An antibody Fv against Escherichia coli YdbL

The surface this antibody covers on YdbL, a probable chaperone-like protein, lies at the C-terminal end of the chain. It takes in the end of a helix, the loop that follows, two strands joined by a turn, and the terminal phenylalanine.

Target: LTLDEARTQGRVGETFYGYLVALKTDAETEKLVADINAERKASYQQLAKQNNVSVDDIAKLAGQKLVARAKPGEYVQGINGKWVRKF

Starting design: VH: QVQLQQSGPRLVRPSQTLSLTCAISGDSVSNTYRTWSWIRQSPSRGLEWLGRTLYRSSWYNYYAVSVKSRITVNPDTSRNQFTLQLNSVTPEDTALYYCARINPERFFSAAFDYWGQGTLVTVSS VL: QSALTQPASVSGSPGQSITISCTGTSSDVGGYNYVSWYQQHPDKAPKVLLYDDSERPSGVSSRFSGSKSGNTASLTISGLQAEDQADYHCSSPISPDSLVFGGGTKLTVL

A model of the two together, with the target as the first chain:
Amino acid sequence: LTLDEARTQGRVGETFYGYLVALKTDAETEKLVADINAERKASYQQLAKQNNVSVDDIAKLAGQKLVARAKPGEYVQGINGKWVRKF
Amino acid sequence: QVQLQQSGPRLVRPSQTLSLTCAISGDSVSNTYRTWSWIRQSPSRGLEWLGRTLYRSSWYNYYAVSVKSRITVNPDTSRNQFTLQLNSVTPEDTALYYCARINPERFFSAAFDYWGQGTLVTVSS
Amino acid sequence: QSALTQPASVSGSPGQSITISCTGTSSDVGGYNYVSWYQQHPDKAPKVLLYDDSERPSGVSSRFSGSKSGNTASLTISGLQAEDQADYHCSSPISPDSLVFGGGTKLTVL
Repeated sequence: LTLDEARTQGRVGETFYGYLVALKTDAETEKLVADINAERKASYQQLAKQNNVSVDDIAKLAGQKLVARAKPGEYVQGINGKWVRKF
Repeated sequence: QVQLQQSGPRLVRPSQTLSLTCAISGDSVSNTYRTWSWIRQSPSRGLEWLGRTLYRSSWYNYYAVSVKSRITVNPDTSRNQFTLQLNSVTPEDTALYYCARINPERFFSAAFDYWGQGTLVTVSS
Repeated sequence: QSALTQPASVSGSPGQSITISCTGTSSDVGGYNYVSWYQQHPDKAPKVLLYDDSERPSGVSSRFSGSKSGNTASLTISGLQAEDQADYHCSSPISPDSLVFGGGTKLTVL
């Protein structure tokens, strides 16, 4: 299962905090989400150290871009914490 | 300041092609993540979304099922505009036509933040 | 004809509150979609009034508020004023490929 496949199938969604959420509870989806978020966390930690800013600040900036870049039909978490399908 | 200025003919004969233009100022038709839509309004059907074009590394088009076989929405980056082409029109296509923008970086939902002034198109023999 | 259902007309007196409903299905209003609302005065283009179910753009009065429960979204106008007399439209995506509007509501201020 790839990230692009999971996004297209509505199995995962992006958040404005920079981390992926599983929208389905099957083991394959949950493993993908865990693997991707571990990679993202490591990347955000490295960038935060290099730029002398908090990990959360880096993650939020990435999240804004990931949400804005989501394709029609993919799921994102809105400002009020509600999940929406991109139009 | 974003403005959408419409132009095009007001009378079209049945079976011909309706063509309208929406000129953009204060933004670019090729700005990524923007979507550029056509919407029409009639007394019998109210507001009806027809379709859109958008740029994400390349151009993509999405059209309402009711008109999908007859509609084309084309961007024109050199003139900073986009067009509606609706083929094989009938009197039921008589409506007030609007162009409108969605900016997903401003709204998470599909909200049209800027609209053209409207063009009343009559389809009649 | 899968439009969202709005009342055809609503009326109120100055200073009163009124509510306009917008009813769809679990595929649109009740689904993973935000509802938008538009105000349209005669001979004018629609203007976005609310987005993301309840958010107001800059310059829109706090007298306008939105809510959603189940398959029904609501626009509430408090402290009704003569200039609120207009048509009101709701909208929701129904799929990544399509968006629908409500039939529209004519608000009369008596």

All structures and effects of edits are computed predictions, not measurements. Numbering runs sequentially along each chain. Binder residues are marked VH or VL, and unmarked residues belong to the target.

At the start, Phe87 sits among VH Trp49, VH Arg52, VH Ile102, VH Ala110, VL Pro93 and VL Leu99. VH Tyr33 rests on the helix, while CDR-L1 follows the strand from Lys82 to Arg85.

Round 1 combines VH Y33N in CDR-H1 with VH E105F in CDR-H3, and ranks worse than the start. The tyrosine lay against Ala68 and Arg69, while the glutamate had no stable partner. The variant cannot be placed reliably, so its contacts offer no explanation.

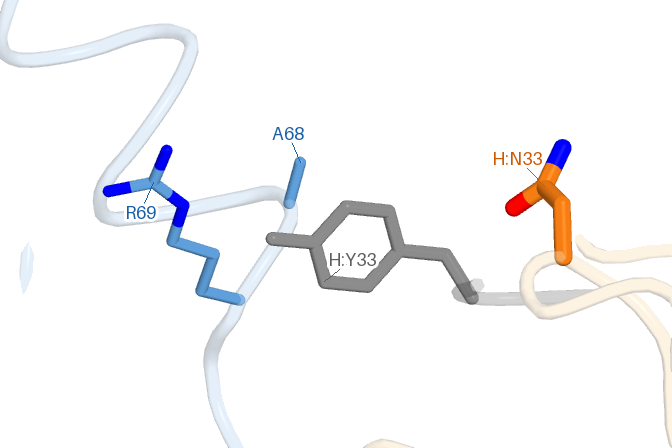
VH Y33N beside Ala68 and Arg69, with the old side chain gray, the new one orange and target residues blue. The close-ups each come from a single predicted structure, whose polar contacts are dashed; a bond that most other predictions lack is treated as absent in the text.

Round 2, VH P104T with VH F108D in CDR-H3, is predicted to strengthen binding. Unlike the proline, the threonine touches Ala68 and hydrogen-bonds to its backbone. The aspartate gives up the phenylalanine's contacts with Val67, Gly78 and Ile79, though VH Phe107 now reaches Gln77 and Ile79. The new hydrogen bond may help, but neither edit is tested alone. This design becomes the current lead.

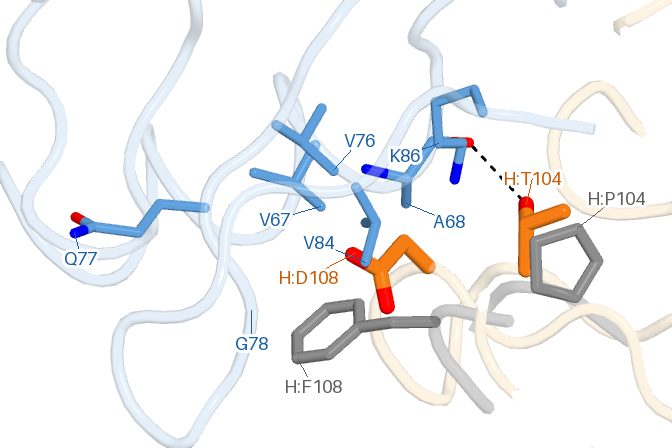
VH F108D and VH P104T, with target residues including Val67, Ala68 and Gly78.

In round 3, VH N103D in CDR-H3 and VL Y32S in CDR-L1 rank better, and both are kept. VH position 103 has no lasting contact before or after. The serine drops the tyrosine's packing against Tyr75 and Trp83, but retains Val84 and the main-chain hydrogen bond with Arg85. These contacts do not explain the gain.

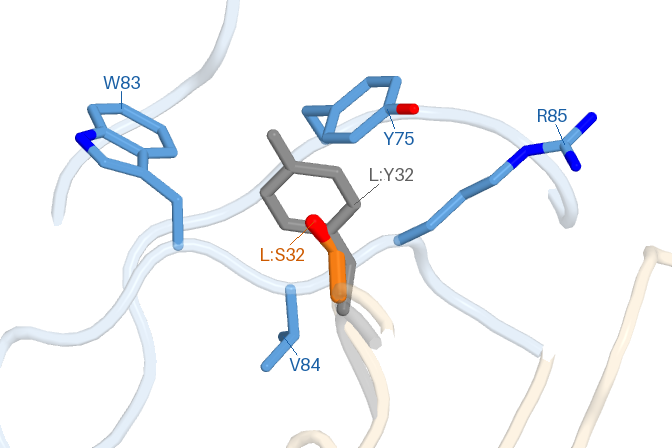
VL Y32S beside Tyr75, Trp83, Val84 and Arg85.

Round 4, VH F107S in CDR-H3, leaves predicted binding about the same and is not adopted. Both side chains only graze Ile79, which suggests that the ring contributes little in the current lead.

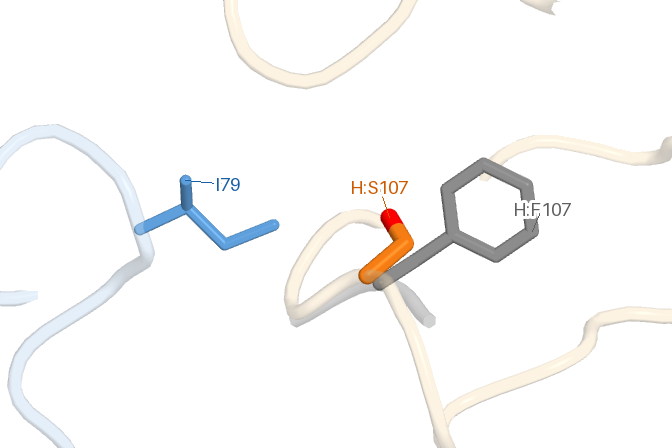
VH F107S near Ile79.

Round 5 pairs VL Y34V in CDR-L1 with VL P96D in CDR-L3, and ranks about level. The valine keeps Val84 but loses Gly78 and a hydrogen bond to Asn80. The aspartate merely brushes Arg85, where the proline also covered Pro72 and Gly73. New hydrogen bonds elsewhere may compensate. The current lead stands.

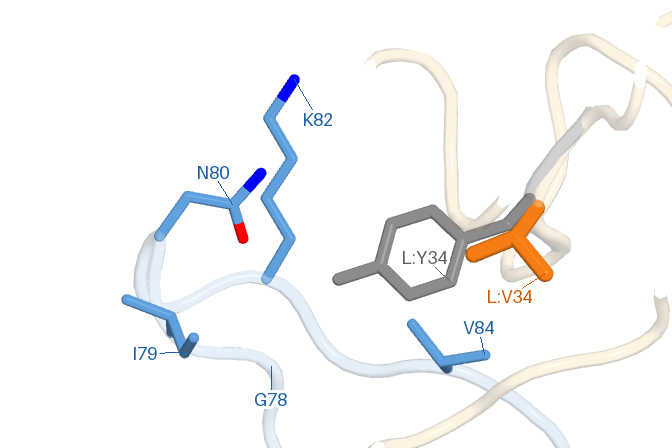
VL Y34V near Gly78, Asn80 and Val84.

With VH D108Y and VL S32Y, round 6 again makes no appreciable difference. VH Tyr108 trades the aspartate's contact with Val76 for Val67, Gly78 and Ile79, and VL Tyr32 regains Tyr75 and Trp83. More aromatic packing apparently brings no net benefit here, and neither edit is kept.

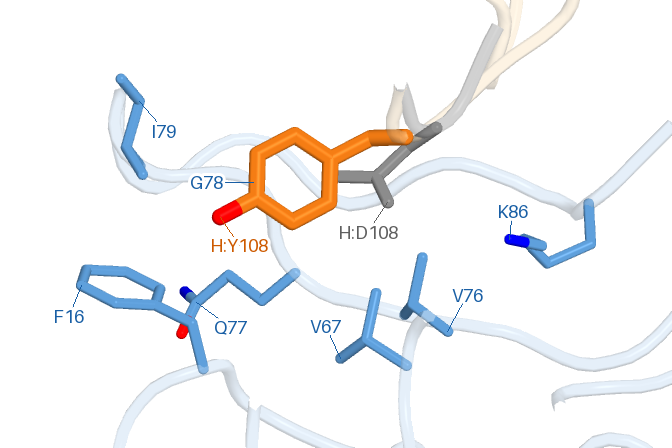
VH D108Y near Val67, Val76, Gly78 and Ile79.

Round 7, VH T104D with VH A110W in CDR-H3, is predicted to weaken binding greatly. The threonine bonded to the Ala68 backbone and the alanine lay against Phe87; no dependable pose emerges for their replacements. Plausibly the charged aspartate cannot donate that hydrogen bond, or tryptophan crowds the space around Phe87.

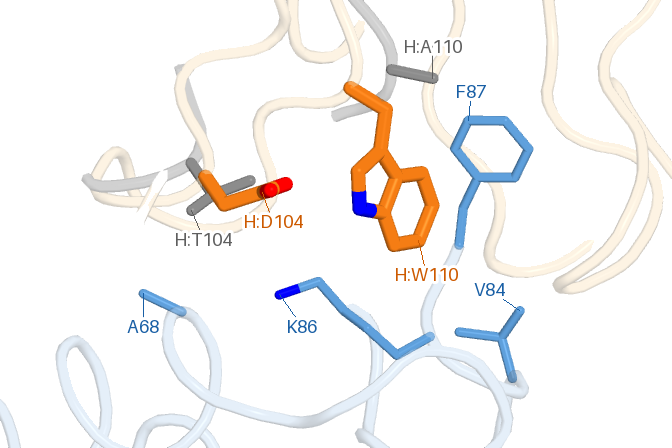
VH A110W and VH T104D near Ala68, Lys86 and Phe87, with the old binder laid onto the new pose.

In round 8, VL Y34D and VL P96M rank worse. The aspartate loses the tyrosine's hold on Gly78, Asn80 and Val84, while the methionine keeps Pro72 and Gly73 but not Arg85. The main-chain bond from VL Ser32 to Arg85 also goes. Since valine was tolerated in round 5, VL position 34 may need a nonpolar surface against Val84.

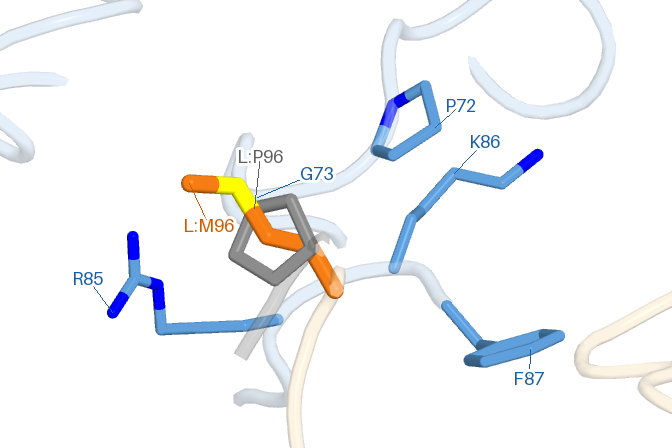
VL P96M beside Pro72, Gly73 and Arg85.

Round 9 makes the single edit VL D53Y in CDR-L2, and predicted binding weakens. A salt bridge to Lys82 disappears, and the tyrosine finds no steady partner. That bridge also vanished in round 5 without net cost, so the accompanying losses may matter, including VH Ala110 against Phe87 and the bond from VL Ser32 to Arg85.

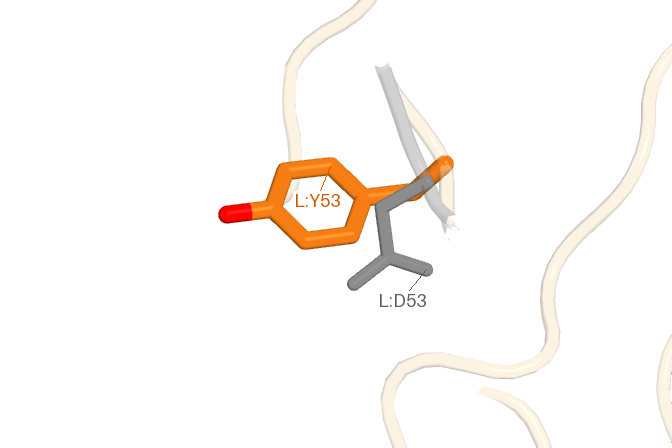
VL D53Y, with the old binder laid onto the new pose and no target residue close enough to draw.

Round 10, VH S57V in CDR-H2 with VH T104L, ranks worse. The valine loses the serine's faint contact with Arg69. The leucine still meets Lys86 but has no hydroxyl to offer the Ala68 backbone, a likely cause that this pair cannot isolate.

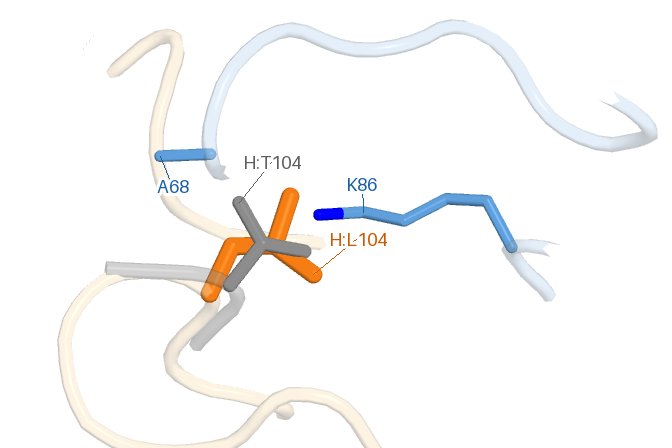
VH T104L beside Ala68 and Lys86.

VH Y33S, alone in round 11, ranks about the same and is set aside. Packing against Ala68 and Arg69 dwindles to a light touch, but neighbouring VH Thr32 now contacts Arg69 and hydrogen-bonds to it, perhaps standing in for the ring.

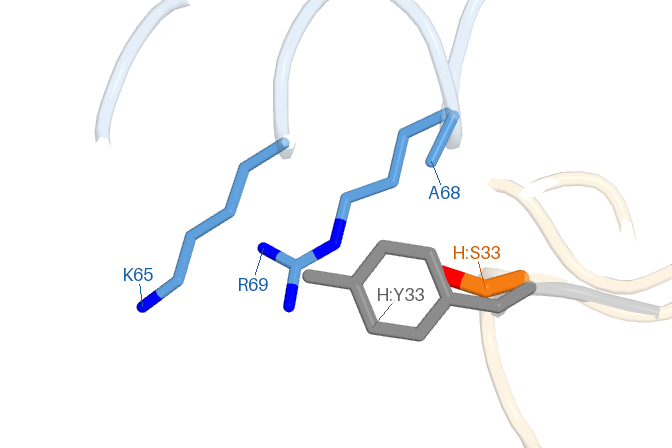
VH Y33S beside Lys65, Ala68 and Arg69.

Round 12, VH R106I in CDR-H3, is predicted to strengthen binding and gives a new lead. Neither residue holds a steady target contact. Elsewhere VH Tyr33 gains Lys65, while the Lys82 salt bridge, the main-chain bond to Arg85 and a like-charge approach of VL Lys68 to Lys82 all disappear. Removing a positive charge may suit this lysine- and arginine-rich surface, but the contacts do not settle the cause.

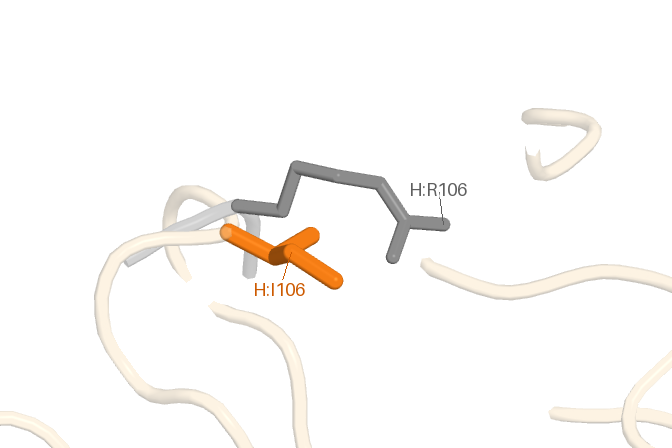
VH R106I, with no target residue close enough to draw.

In round 13, VH T104I and VL S32L rank far worse. The isoleucine loses the hydrogen bond to Ala68 and only skims the surface. The leucine exchanges the serine's bond to the Trp83 backbone for the contacts tyrosine once made. The whole binder shifts, possibly because both side-chain hydrogen bonds go at once.

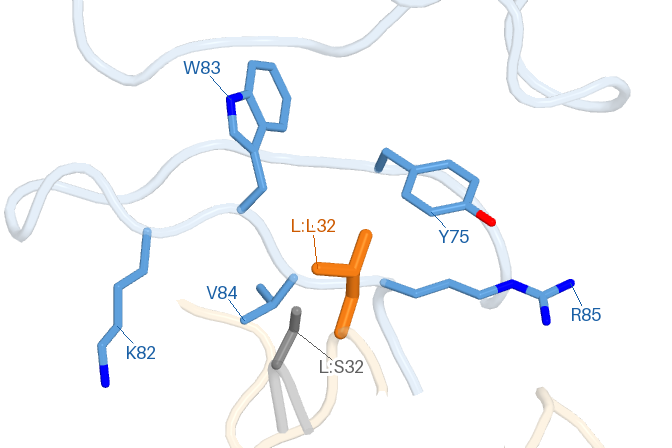
VL S32L beside Tyr75, Trp83, Val84 and Arg85.

Round 14, VH D108T with VL S32N, ranks better and becomes the current lead. Where the aspartate made only glancing contacts, the threonine rests against Val84 and its backbone bonds to Lys86. The asparagine keeps the bond to the Trp83 backbone and recovers both Val84 and the main-chain bond with Arg85. Together these compact, neutral, polar residues seem to fit the strand more closely.

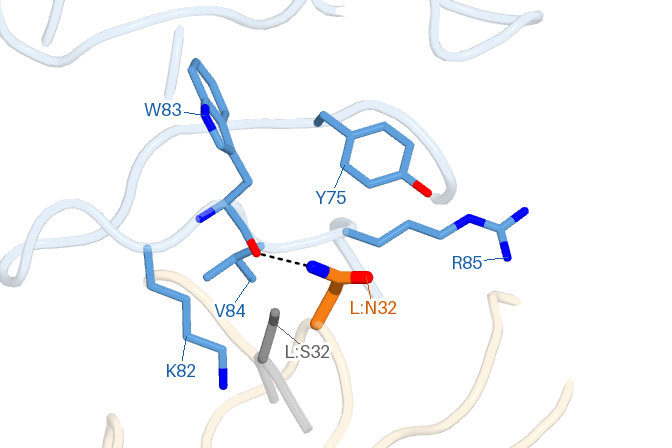
VL S32N beside Tyr75 and Lys82 through Arg85.

Round 15 brings VH L54Y in CDR-H2 and VL N32S, and is predicted to weaken binding. The tyrosine meets Pro72 as the leucine did, while the serine holds Val84 and Arg85 but lacks the Trp83 bond. VH Arg52 also loses its bond to the Phe87 backbone. Either edit could be responsible.

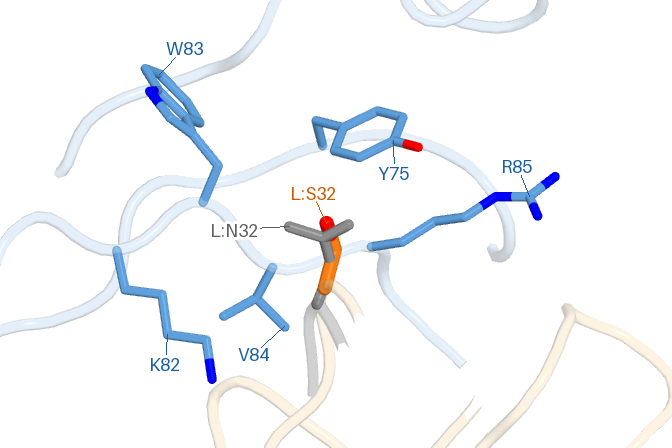
VL N32S beside Lys82, Trp83, Val84 and Arg85.

In round 16, VH R52Y in CDR-H2 and VL G31E in CDR-L1 rank far worse. The tyrosine preserves the arginine's Phe87 contacts and adds Pro72. The backbone bond from VL position 31 moves from Lys82 to Asn80, VL Asn32 loses its bonds to Trp83 and Arg85, and VH Thr108 leaves Val84. Glycine may allow the loop shape that matches the strand, though its role is not isolated.

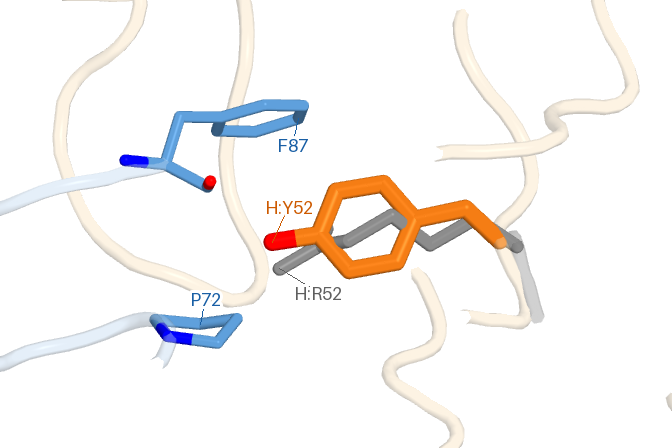
VH R52Y beside Pro72 and Phe87.

The best design overall comes from round 14. It carries VH N103D, VH P104T, VH R106I, VH F108T and VL Y32N, ranks far better than the start, and has a confidently predicted interface.

Final design: VH: QVQLQQSGPRLVRPSQTLSLTCAISGDSVSNTYRTWSWIRQSPSRGLEWLGRTLYRSSWYNYYAVSVKSRITVNPDTSRNQFTLQLNSVTPEDTALYYCARIDTEIFTSAAFDYWGQGTLVTVSS VL: QSALTQPASVSGSPGQSITISCTGTSSDVGGNNYVSWYQQHPDKAPKVLLYDDSERPSGVSSRFSGSKSGNTASLTISGLQAEDQADYHCSSPISPDSLVFGGGTKLTVL

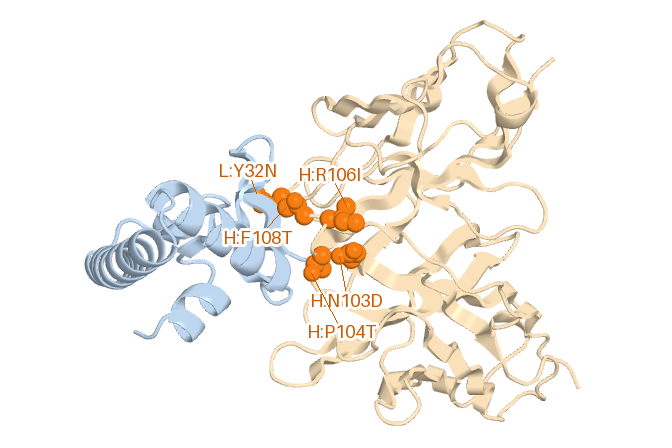
The whole final complex, with the target pale blue, the binder pale orange and side chains that differ from the start as orange spheres.

Against YdbL, the predictions favor a binder that surrounds Phe87 with a largely nonpolar pocket and hydrogen-bonds to exposed backbone on both helix and strand. That means threonine at VH 104 for Ala68, asparagine at VL 32 for Trp83 and Arg85, and threonine at VH 108 by Val84 and Lys86. Tyrosine or perhaps valine suits VL 34, and isoleucine is preferred to arginine at VH 106, the only gain traced to a single edit. The rings at VH 33 and VH 107 each appear dispensable.

The predictions disfavor tyrosine in place of VL Asp53. On the less certain evidence of paired edits, they also argue against aliphatic or acidic replacements for VH Thr104, bulk at VH Ala110, aspartate at VL 34, and glutamate in place of VL Gly31.